# Mutating a minibinder against a Paenibacillus methyltransferase

Our target was a class I SAM-dependent methyltransferase from Paenibacillus, possibly a single domain of the full protein.

Target sequence: MQHYYSRRAREYESVYDRDDPVRLKELADLEQDMRDALRGRSVLEIACGTGYWTERAARSADRITATDLTPEALEIAMTKPLPPGKVRFRQADAYEPALIPGTFDAGLANFWLSHVPKLRLPEFLQRLHDRLGSGAVVFMADNMYVDGVGGELVRRTGEQDTYKLRTLSDGTRFEVLKNYYTADELIGLFTPYASELRVQAATCFWWATYRIA

Starting minibinder, 69 residues: SFLEEIMEELAEVLQKFKDGDKSQPTRNEAYLLYLEFKINYPQASEEDKQELRDQARELVEYYEELGIN

A model of the two together, with the target as the first chain:
């Protein structure tokens, strides 16, 4: 049982295992900033996946409600070495945070924003911020665009969204919606909702922290 | 307590299932809560386990009786 889940988690989390010193430093820096932002807070986590960031956030947060739409991912996340009494898991739609019970003073959404269609960004952000309330802290992180990494990036004529072409180890090909943002675009996106906005745009990743106005 | 929250939510979803909501979302919720319960019960203090032991046994029996998985 644990061997099976460990292999499944390794497959989902292999992007974090790349032996690249720049990536490793950026992941450490973003983790530190995330843990500082969430310290002592009751956190709603959006799209927690297999719990990679859930486990790390739990080191400083008071409590985490970790949500994902995929039951299989949540099953894996529950097997992580989590501090007792700190993390609850719930299947939830990221676009319907009003349905998630609890009281939160922080939000966490790592490696999710890139998968949100641009037309749905206002809907996602507004609903998240309404659920959390004024004064809550929000932390988000995602990938910077790196040329030649992660497959070909394509945009169809007349569409705002971009897609990555992926090839699985068995040769299967598919498209994944993946939007990339510059620092200026992130500042423009978050400023209408935010006070104390900080955006870090490094080589491999960006991350942002703000309070909801 | 943390374990009490999980057990209360599990009891609620099992009642919803018994009352006729046999939908896949309800089955998923029940299964995930049952798994969360099984993971958290051993981690609770011995005092909490003694306090909640009868309720925990009843929840296991109830879950199995309903045949959700």
């Amino acid at each position: 049982m644990q061997h099976y889940y460990s292999r499944r988690a390794r497959e989902y989390e292999s992007v974090y295992d790349r032996d690249d010193p720049v990536r490793l430093k950026e992941l450490a820096d973003l983790e530190q900033d995330m843990r500082d932002a969430l310290r002592g807070r009751s956190v709603l986590e959006i799209a927690c996946g297999t719990g990679y960031w859930t486990e790390r956030a739990a080191r400083s947060a008071d409590r985490i409600t970790a949500t994902d739409l995929t039951p299989e991912a949540l099953e894996i996340a529950m097997t992580k070495p989590l501090p007792p009494g700190k993390v609850r898991f719930r299947q939830a739609d990221a676009y319907e945070p009003a349905l998630i019970p609890g009281t939160f003073d922080a939000g966490l959404a790592n490696f999710w924003l890139s998968h949100v269609p641009k037309l749905r960004l206002p809907e996602f952000l507004q609903r998240l911020h309404d659920r959390l309330g004024s004064g809550a802290v929000v932390f988000m992180a995602d990938n910077m665009y790196v040329d030649g990494v992660g497959g070909e990036l394509v945009r169809r004529t007349g569409e705002q969204d971009t897609y990555k072409l992926r090839t699985l180890s068995d040769g299967t090909r598919f498209e994944v919606l993946k939007n990339y943002y510059t620092a200026d675009e992130l500042i423009g996106l978050f400023t209408p909702y935010a006070s104390e906005l900080r955006v870090q745009a490094a080589t491999c990743f960006w991350w942002a922290t703000y309070r909801i106005a | 307590s943390f374990l009490e929250e999980i057990m209360e939510e599990l009891a609620e979803v099992l009642q919803k299932f018994k009352d006729g909501d046999k939908s896949q979302p309800t089955r998923n919720e029940a299964y995930l809560l049952y798994l969360e319960f099984k993971i958290n019960y051993p981690q609770a203090s011995e005092e909490d386990k003694q306090e909640l032991r009868d309720q925990a046994r009843e929840l296991v029996e109830y879950y199995e009786e309903l045949g959700i998985n």

The site on the target combined a helical patch (Pro71, Leu74, Glu75 and Met78), a loop (Pro84, Gly85 and Lys86) and strand residues (Arg63, and Val87 through Gln91). The binder's first helix lay against the strands and loop, while its second covered the helical patch and reached across to the target's Arg88 and Phe89.

Every structure and binding outcome here came from a predictive model, not from measurement. A script chose the mutations, and each candidate was built on and compared with the best design so far, which we will call the baseline. Mutation labels always refer to the binder.

## E36L

We began in the second helix, with leucine replacing Glu36. This glutamate lay against the target's Met78 and Arg88, formed a salt bridge with that arginine, and hydrogen-bonded to the backbone of Phe89. Predicted binding was far weaker, and the baseline stayed. The model could not place the binder reliably, plausibly because leucine can make neither polar interaction.

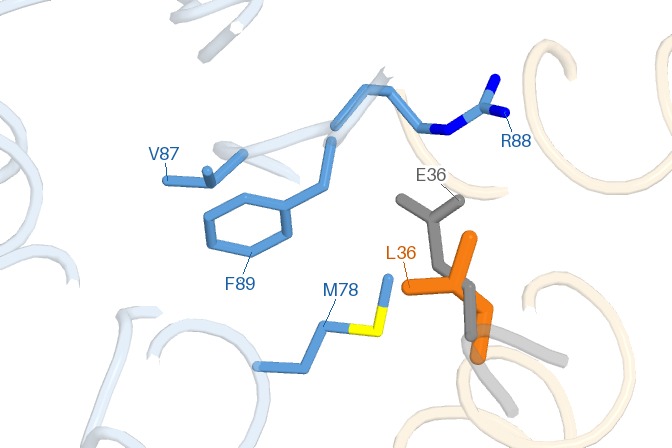
E36L laid onto the earlier pose near the target's Met78, Arg88 and Phe89, with the old side chain gray, the new one orange and target residues blue. Throughout, dashed lines are the polar contacts of just the one model drawn; the discussion ignores those that don't recur across predictions.

## E36M

Methionine offered a longer, more flexible substitute for the same glutamate, the partner of the target's Met78, Arg88 and Phe89. It was computed to be highly unfavorable and was discarded. Again no dependable complex emerged, suggesting that reach could not make up for a missing carboxylate.

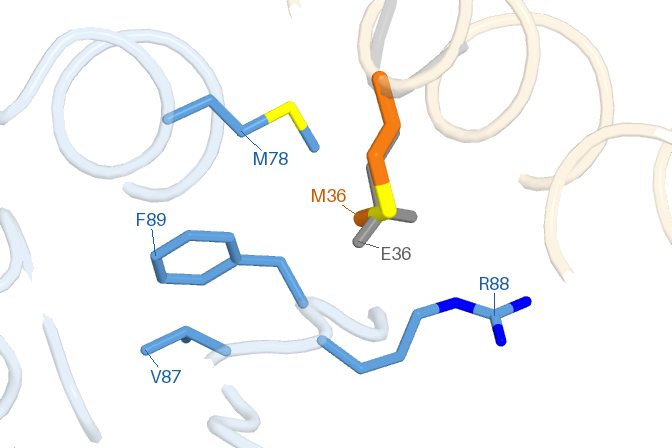
E36M beside the target's Met78, Val87, Arg88 and Phe89.

## L32Y

One turn earlier, the binder's Leu32 rested on the target's Leu74 and Met78. The candidate with tyrosine here was far inferior by the score and was dropped. The ring touched Pro71, Leu74 and Gln91 but missed Met78, and the binder's Leu35 came away from Glu75. The larger side chain probably fitted this hydrophobic patch poorly.

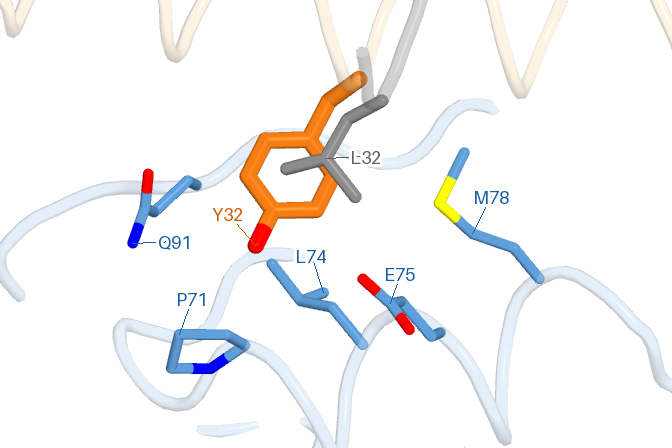
L32Y among the target's Pro71, Leu74, Glu75, Met78 and Gln91.

## L32K

What about lysine in place of that leucine, over the target's Leu74 and Met78? This was expected to reduce affinity sharply, so leucine remained. The binder shifted, leaving Lys32 against the like-charged Arg90 of the target. New packing appeared elsewhere, but the binder's Glu5 lost its salt bridge to Arg88, and Glu9 its bridge to Arg90. A charge seemed ill suited to the nonpolar patch.

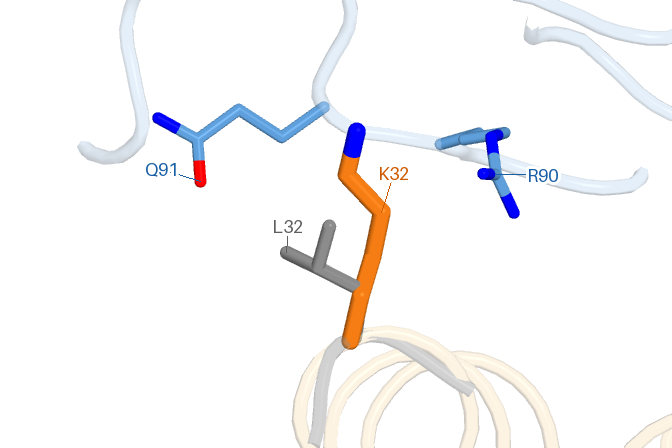
L32K near the target's Arg90 and Gln91, with the old binder laid onto the new pose.

## E36D

Aspartate kept the charge of the binder's Glu36 while shortening the side chain that reached the target's Met78, Arg88 and Phe89. The mutation was predicted to be strongly deleterious and was not kept. The packing and salt bridge survived, but the hydrogen bond to the Phe89 backbone disappeared. Together with the hydrophobic substitutions, this suggested that the position needed both a carboxylate and glutamate's length.

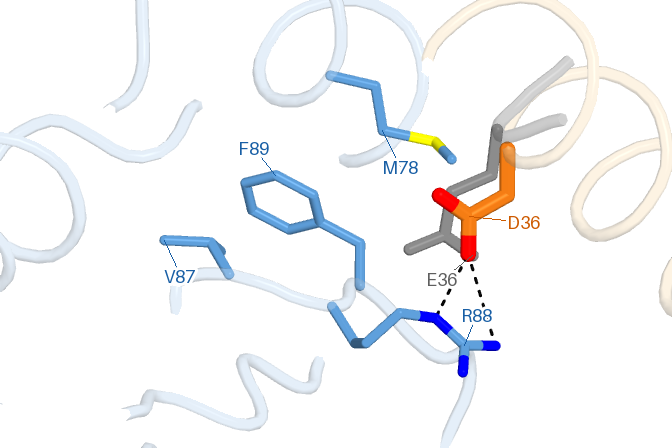
E36D with the target's Met78, Val87, Arg88 and Phe89.

## F2K

In the first helix, Phe2 spread across the target's Arg63, Gly85, Lys86, Val87 and Arg88. With lysine in its place, predicted binding was much weaker, and we kept the baseline. The model found no convincing arrangement of the two proteins. Losing a broad aromatic surface and adding a positive charge among basic residues could each have contributed.

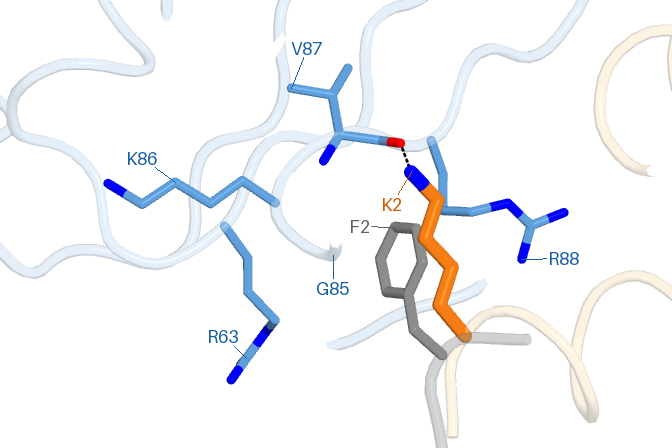
F2K beside the target's Arg63, Gly85, Lys86, Val87 and Arg88.

## E5R

The binder's Glu5 formed salt bridges with the target's Arg63 and Arg88, and arginine reversed its charge. This candidate proved greatly inferior by the score and was set aside. Arg5 only grazed Arg88, while the binder's Phe2 lost contact with Lys86, and Glu36 lost its backbone hydrogen bond. Exchanging attraction for repulsion was the likely cause.

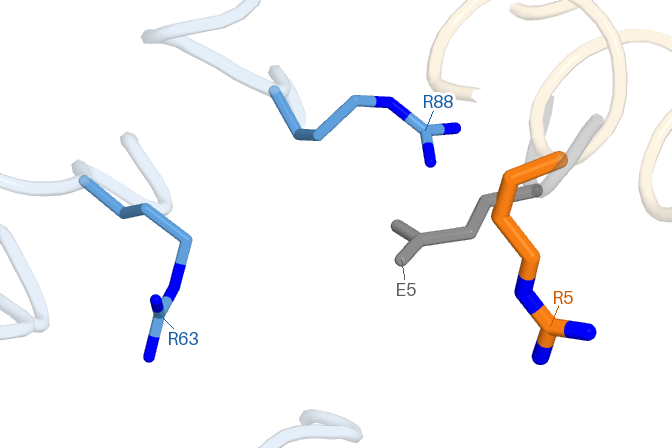
E5R next to the target's Arg63 and Arg88.

## E36K

Lysine then replaced the binder's Glu36, which paired with the target's Arg88, packed against Met78 and bonded to the Phe89 backbone. The result was computed to be very unfavorable, leaving the baseline unchanged. No trustworthy binding geometry appeared. Lysine presumably repelled the arginine, and it could not accept a backbone hydrogen bond.

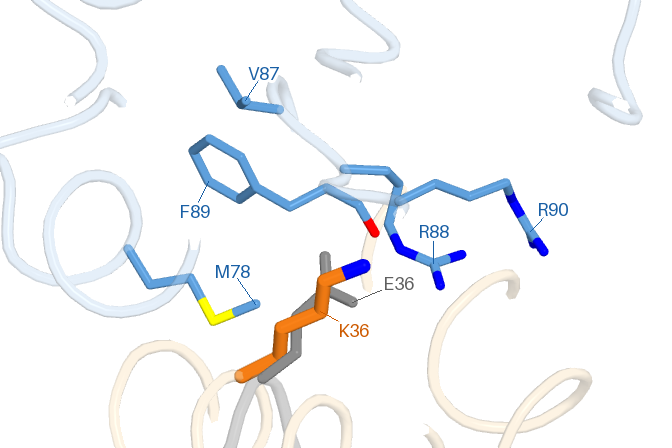
E36K laid onto the earlier pose, near the target's Met78, Arg88, Phe89 and Arg90.

## N28D

Asn28, in the binder's second helix, only brushed the target's Pro71 and Gln91. Changing it to aspartate was predicted to be neutral, so asparagine stayed. Asp28 packed against Pro71 but formed no salt bridge, which may explain why a similarly shaped side chain with an added charge made little difference.

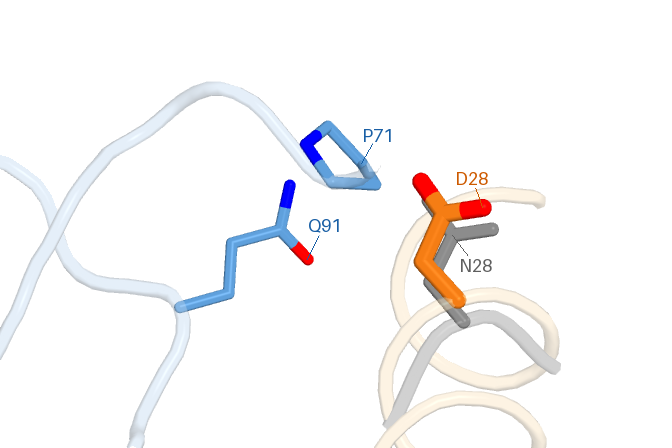
N28D near the target's Pro71 and Gln91.

## L32S

Serine put a small polar group where the binder's Leu32 had covered the target's Leu74 and Met78. It was expected to reduce affinity greatly and was rejected. The binder's placement became uncertain. With tyrosine and lysine also faring poorly, the simplest reading was that this patch favored a medium-sized hydrophobic side chain.

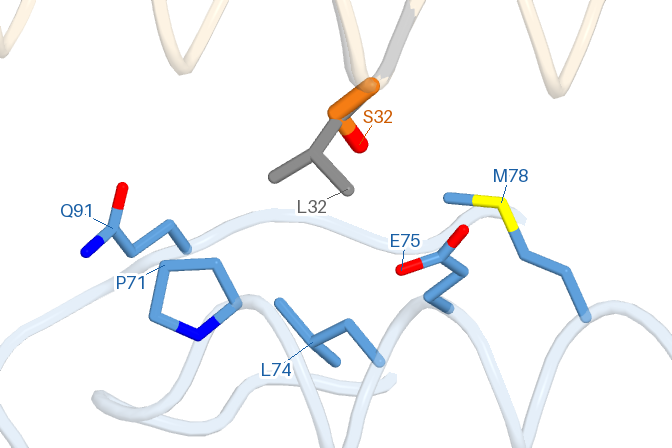
L32S laid onto the earlier pose, with the target's Pro71, Leu74, Met78 and neighbors.

## Y31H

The binder's Tyr31 both packed against and hydrogen-bonded to the target's Glu75. With histidine here, predicted binding was stronger, and this candidate became the baseline. His31 kept the hydrogen bond without the packing, and the binder's Leu35 lost its contact with Met78. A smaller polar ring may have suited the glutamate, although the contacts alone did not explain the gain.

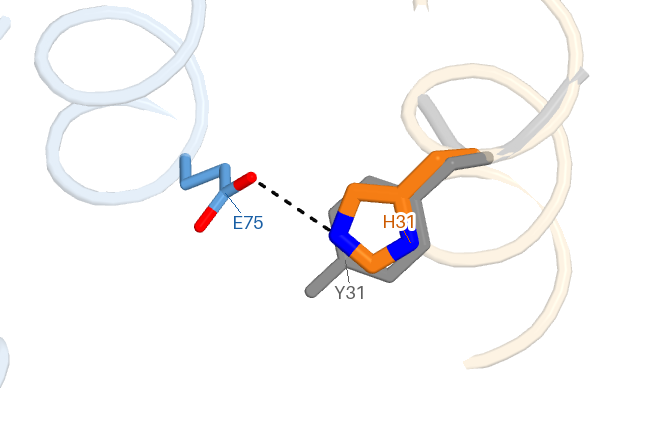
Y31H beside the target's Glu75.

## L35D

In the new baseline, the binder's Leu35 lay against the target's Glu75. Substituting aspartate was predicted to be severely deleterious, and we retained leucine. Asp35 found no stable partner, and the binder moved, picking up other packing while breaking the bridges from Glu5 to the target's Arg88 and from Glu9 to Arg90. Repulsion from Glu75 and lost nonpolar surface were both plausible causes.

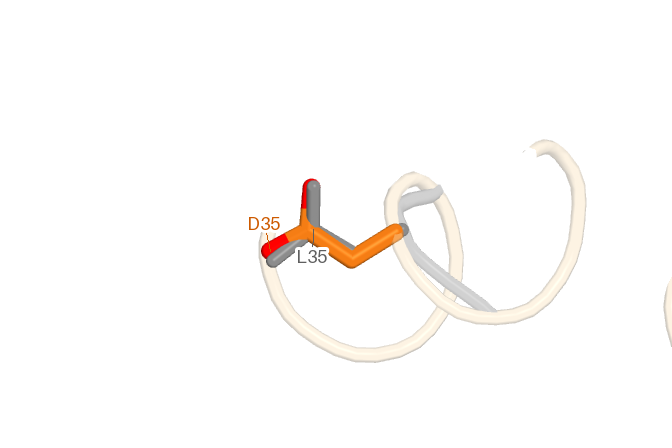
L35D with the old binder laid onto the new pose and no target residue close enough to draw.

## I6A

Back in the first helix, Ile6 packed against the target's Arg88. Trimming it to alanine gave a candidate far inferior by the score, which went no further. Ala6 scarcely reached the arginine. Although the binder's Phe2 and Leu35 gained contacts, Leu32 left Met78, and Glu36 lost its Arg88 packing and backbone hydrogen bond. Isoleucine's bulk may have supported the whole arrangement around Arg88.

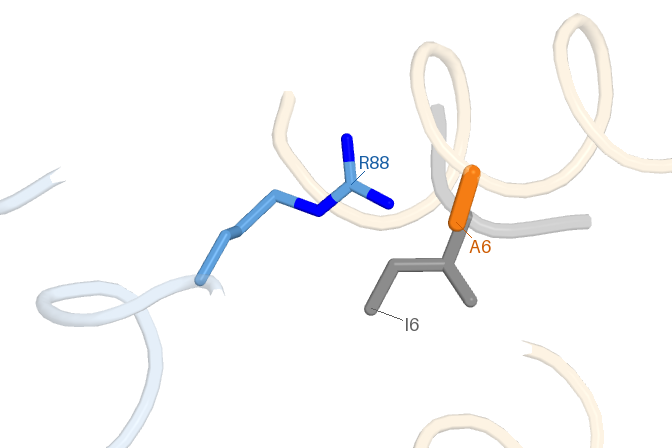
I6A next to the target's Arg88.

## N40D

The binder's Asn40 had no persistent contact with the target. Its replacement by aspartate was computed to be strongly unfavorable, and the baseline held. Asp40 had no stable partner either. The binder's Phe2 and Leu35 gained packing, but Glu36 lost its hydrogen bond to the target's Phe89. The new charge may have disturbed that glutamate, one turn away, though any such effect was indirect.

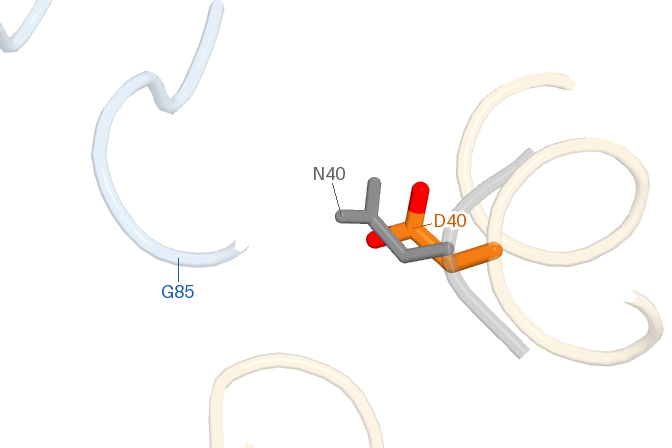
N40D with the target's Gly85.

## E9D

Glu9, in the binder's first helix, formed salt bridges with the target's Arg88 and Arg90. Shortening it to aspartate was expected to enhance affinity, and the mutation joined Y31H in the baseline. Both bridges remained, so the contacts offered no clear explanation. Perhaps the shorter side chain held its charge between the arginines with less flexibility to give up.

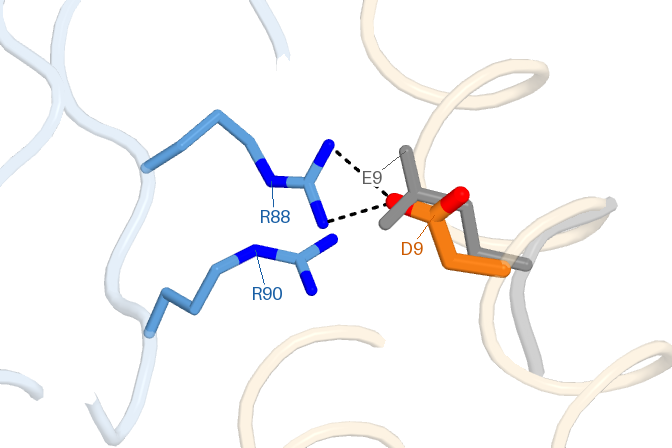
E9D with the target's Arg88 and Arg90.

## E5K

On that baseline, lysine replaced the binder's Glu5, the salt-bridge partner of the target's Arg63 and Arg88. Predicted binding was weaker, so glutamate stayed. Lys5 made only glancing contact with Arg88. As with arginine earlier, both bridges were gone, supporting the idea that this position needed a negative charge.

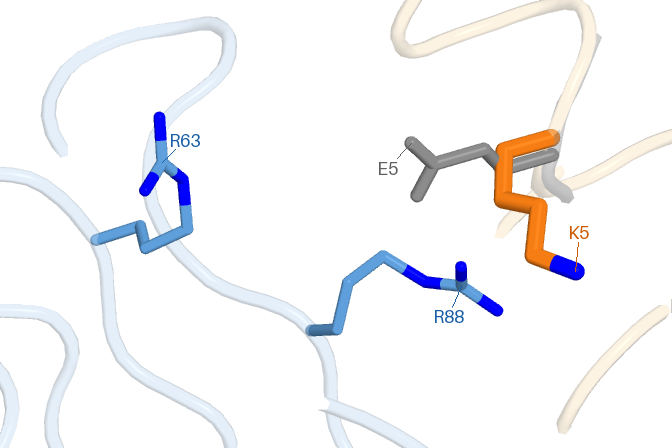
E5K near the target's Arg63 and Arg88.

## D9L

The binder's Asp9, bridging the target's Arg88 and Arg90, was changed to leucine. This was predicted to be highly deleterious and was not adopted. The model could not settle on a credible complex. Leucine is close to aspartate in size, and both acids had paired with the arginines, so losing the charge was the probable reason.

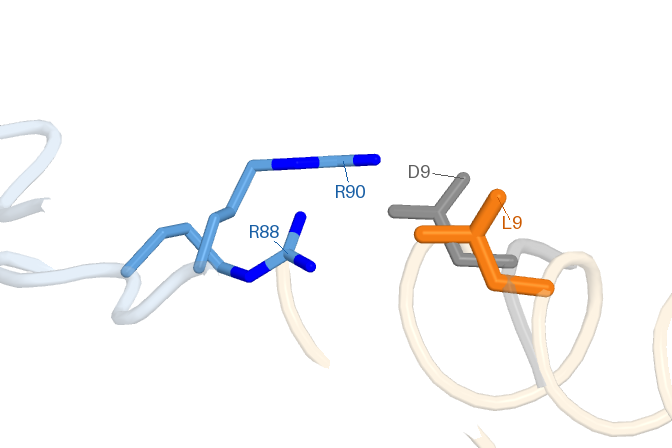
D9L beside the target's Arg88 and Arg90.

## P25V

Pro25, in the binder's second helix, made no lasting contact with the target. With valine there, the candidate was about level by the score, and proline remained. Val25 also stayed clear of the target, although the binder's Phe2 regained contact with Lys86. The position probably lay too far from the interface for this swap to matter.

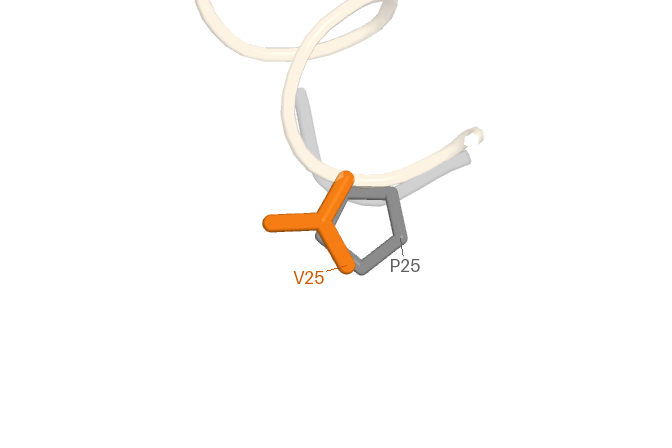
P25V, with no target residue near enough to be drawn.

## The resulting design, E9D/Y31H

The best design carried E9D/Y31H. Its predicted binding was far stronger than that of the starting design, and its interface was modelled with confidence.

Final sequence: SFLEEIMEDLAEVLQKFKDGDKSQPTRNEAHLLYLEFKINYPQASEEDKQELRDQARELVEYYEELGIN

In this complex, the binder's Glu29 also formed a salt bridge with the target's Arg90, while Asn28 and Leu32 packed against Pro71, and Leu35 touched both Glu75 and Met78.

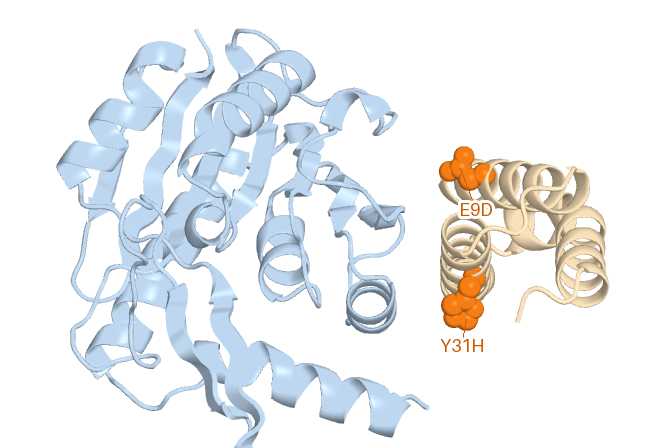
The whole final complex, with the target pale blue, the binder pale orange and the side chains changed by E9D/Y31H as orange spheres.

## What this target wanted from a binder

Above all, the predictions favored acidic side chains facing the target's Arg63, Arg88 and Arg90: glutamate at binder position 5, aspartate at 9 and glutamate at 36. Length mattered in opposite directions. The shorter acid was preferred at 9, whereas only the longer one bonded to the Phe89 backbone from 36.

They also favored nonpolar support from the binder, with Phe2 over the target's loop and strand, Ile6 against Arg88, and Leu32 and Leu35 on the helical patch. Ile39 touched Met78 too, but was never varied. At position 31, histidine was preferred over tyrosine as a hydrogen-bond partner for the target's Glu75.

Binder positions 25 and 28 each tolerated the one substitution tried. The changes to avoid, by these predictions, were positive charges at 2, 5, 32 or 36, hydrophobic replacements for the acids at 9 or 36, shrinking 6, a small polar or bulky aromatic residue at 32, and aspartate at 35, 36 or 40.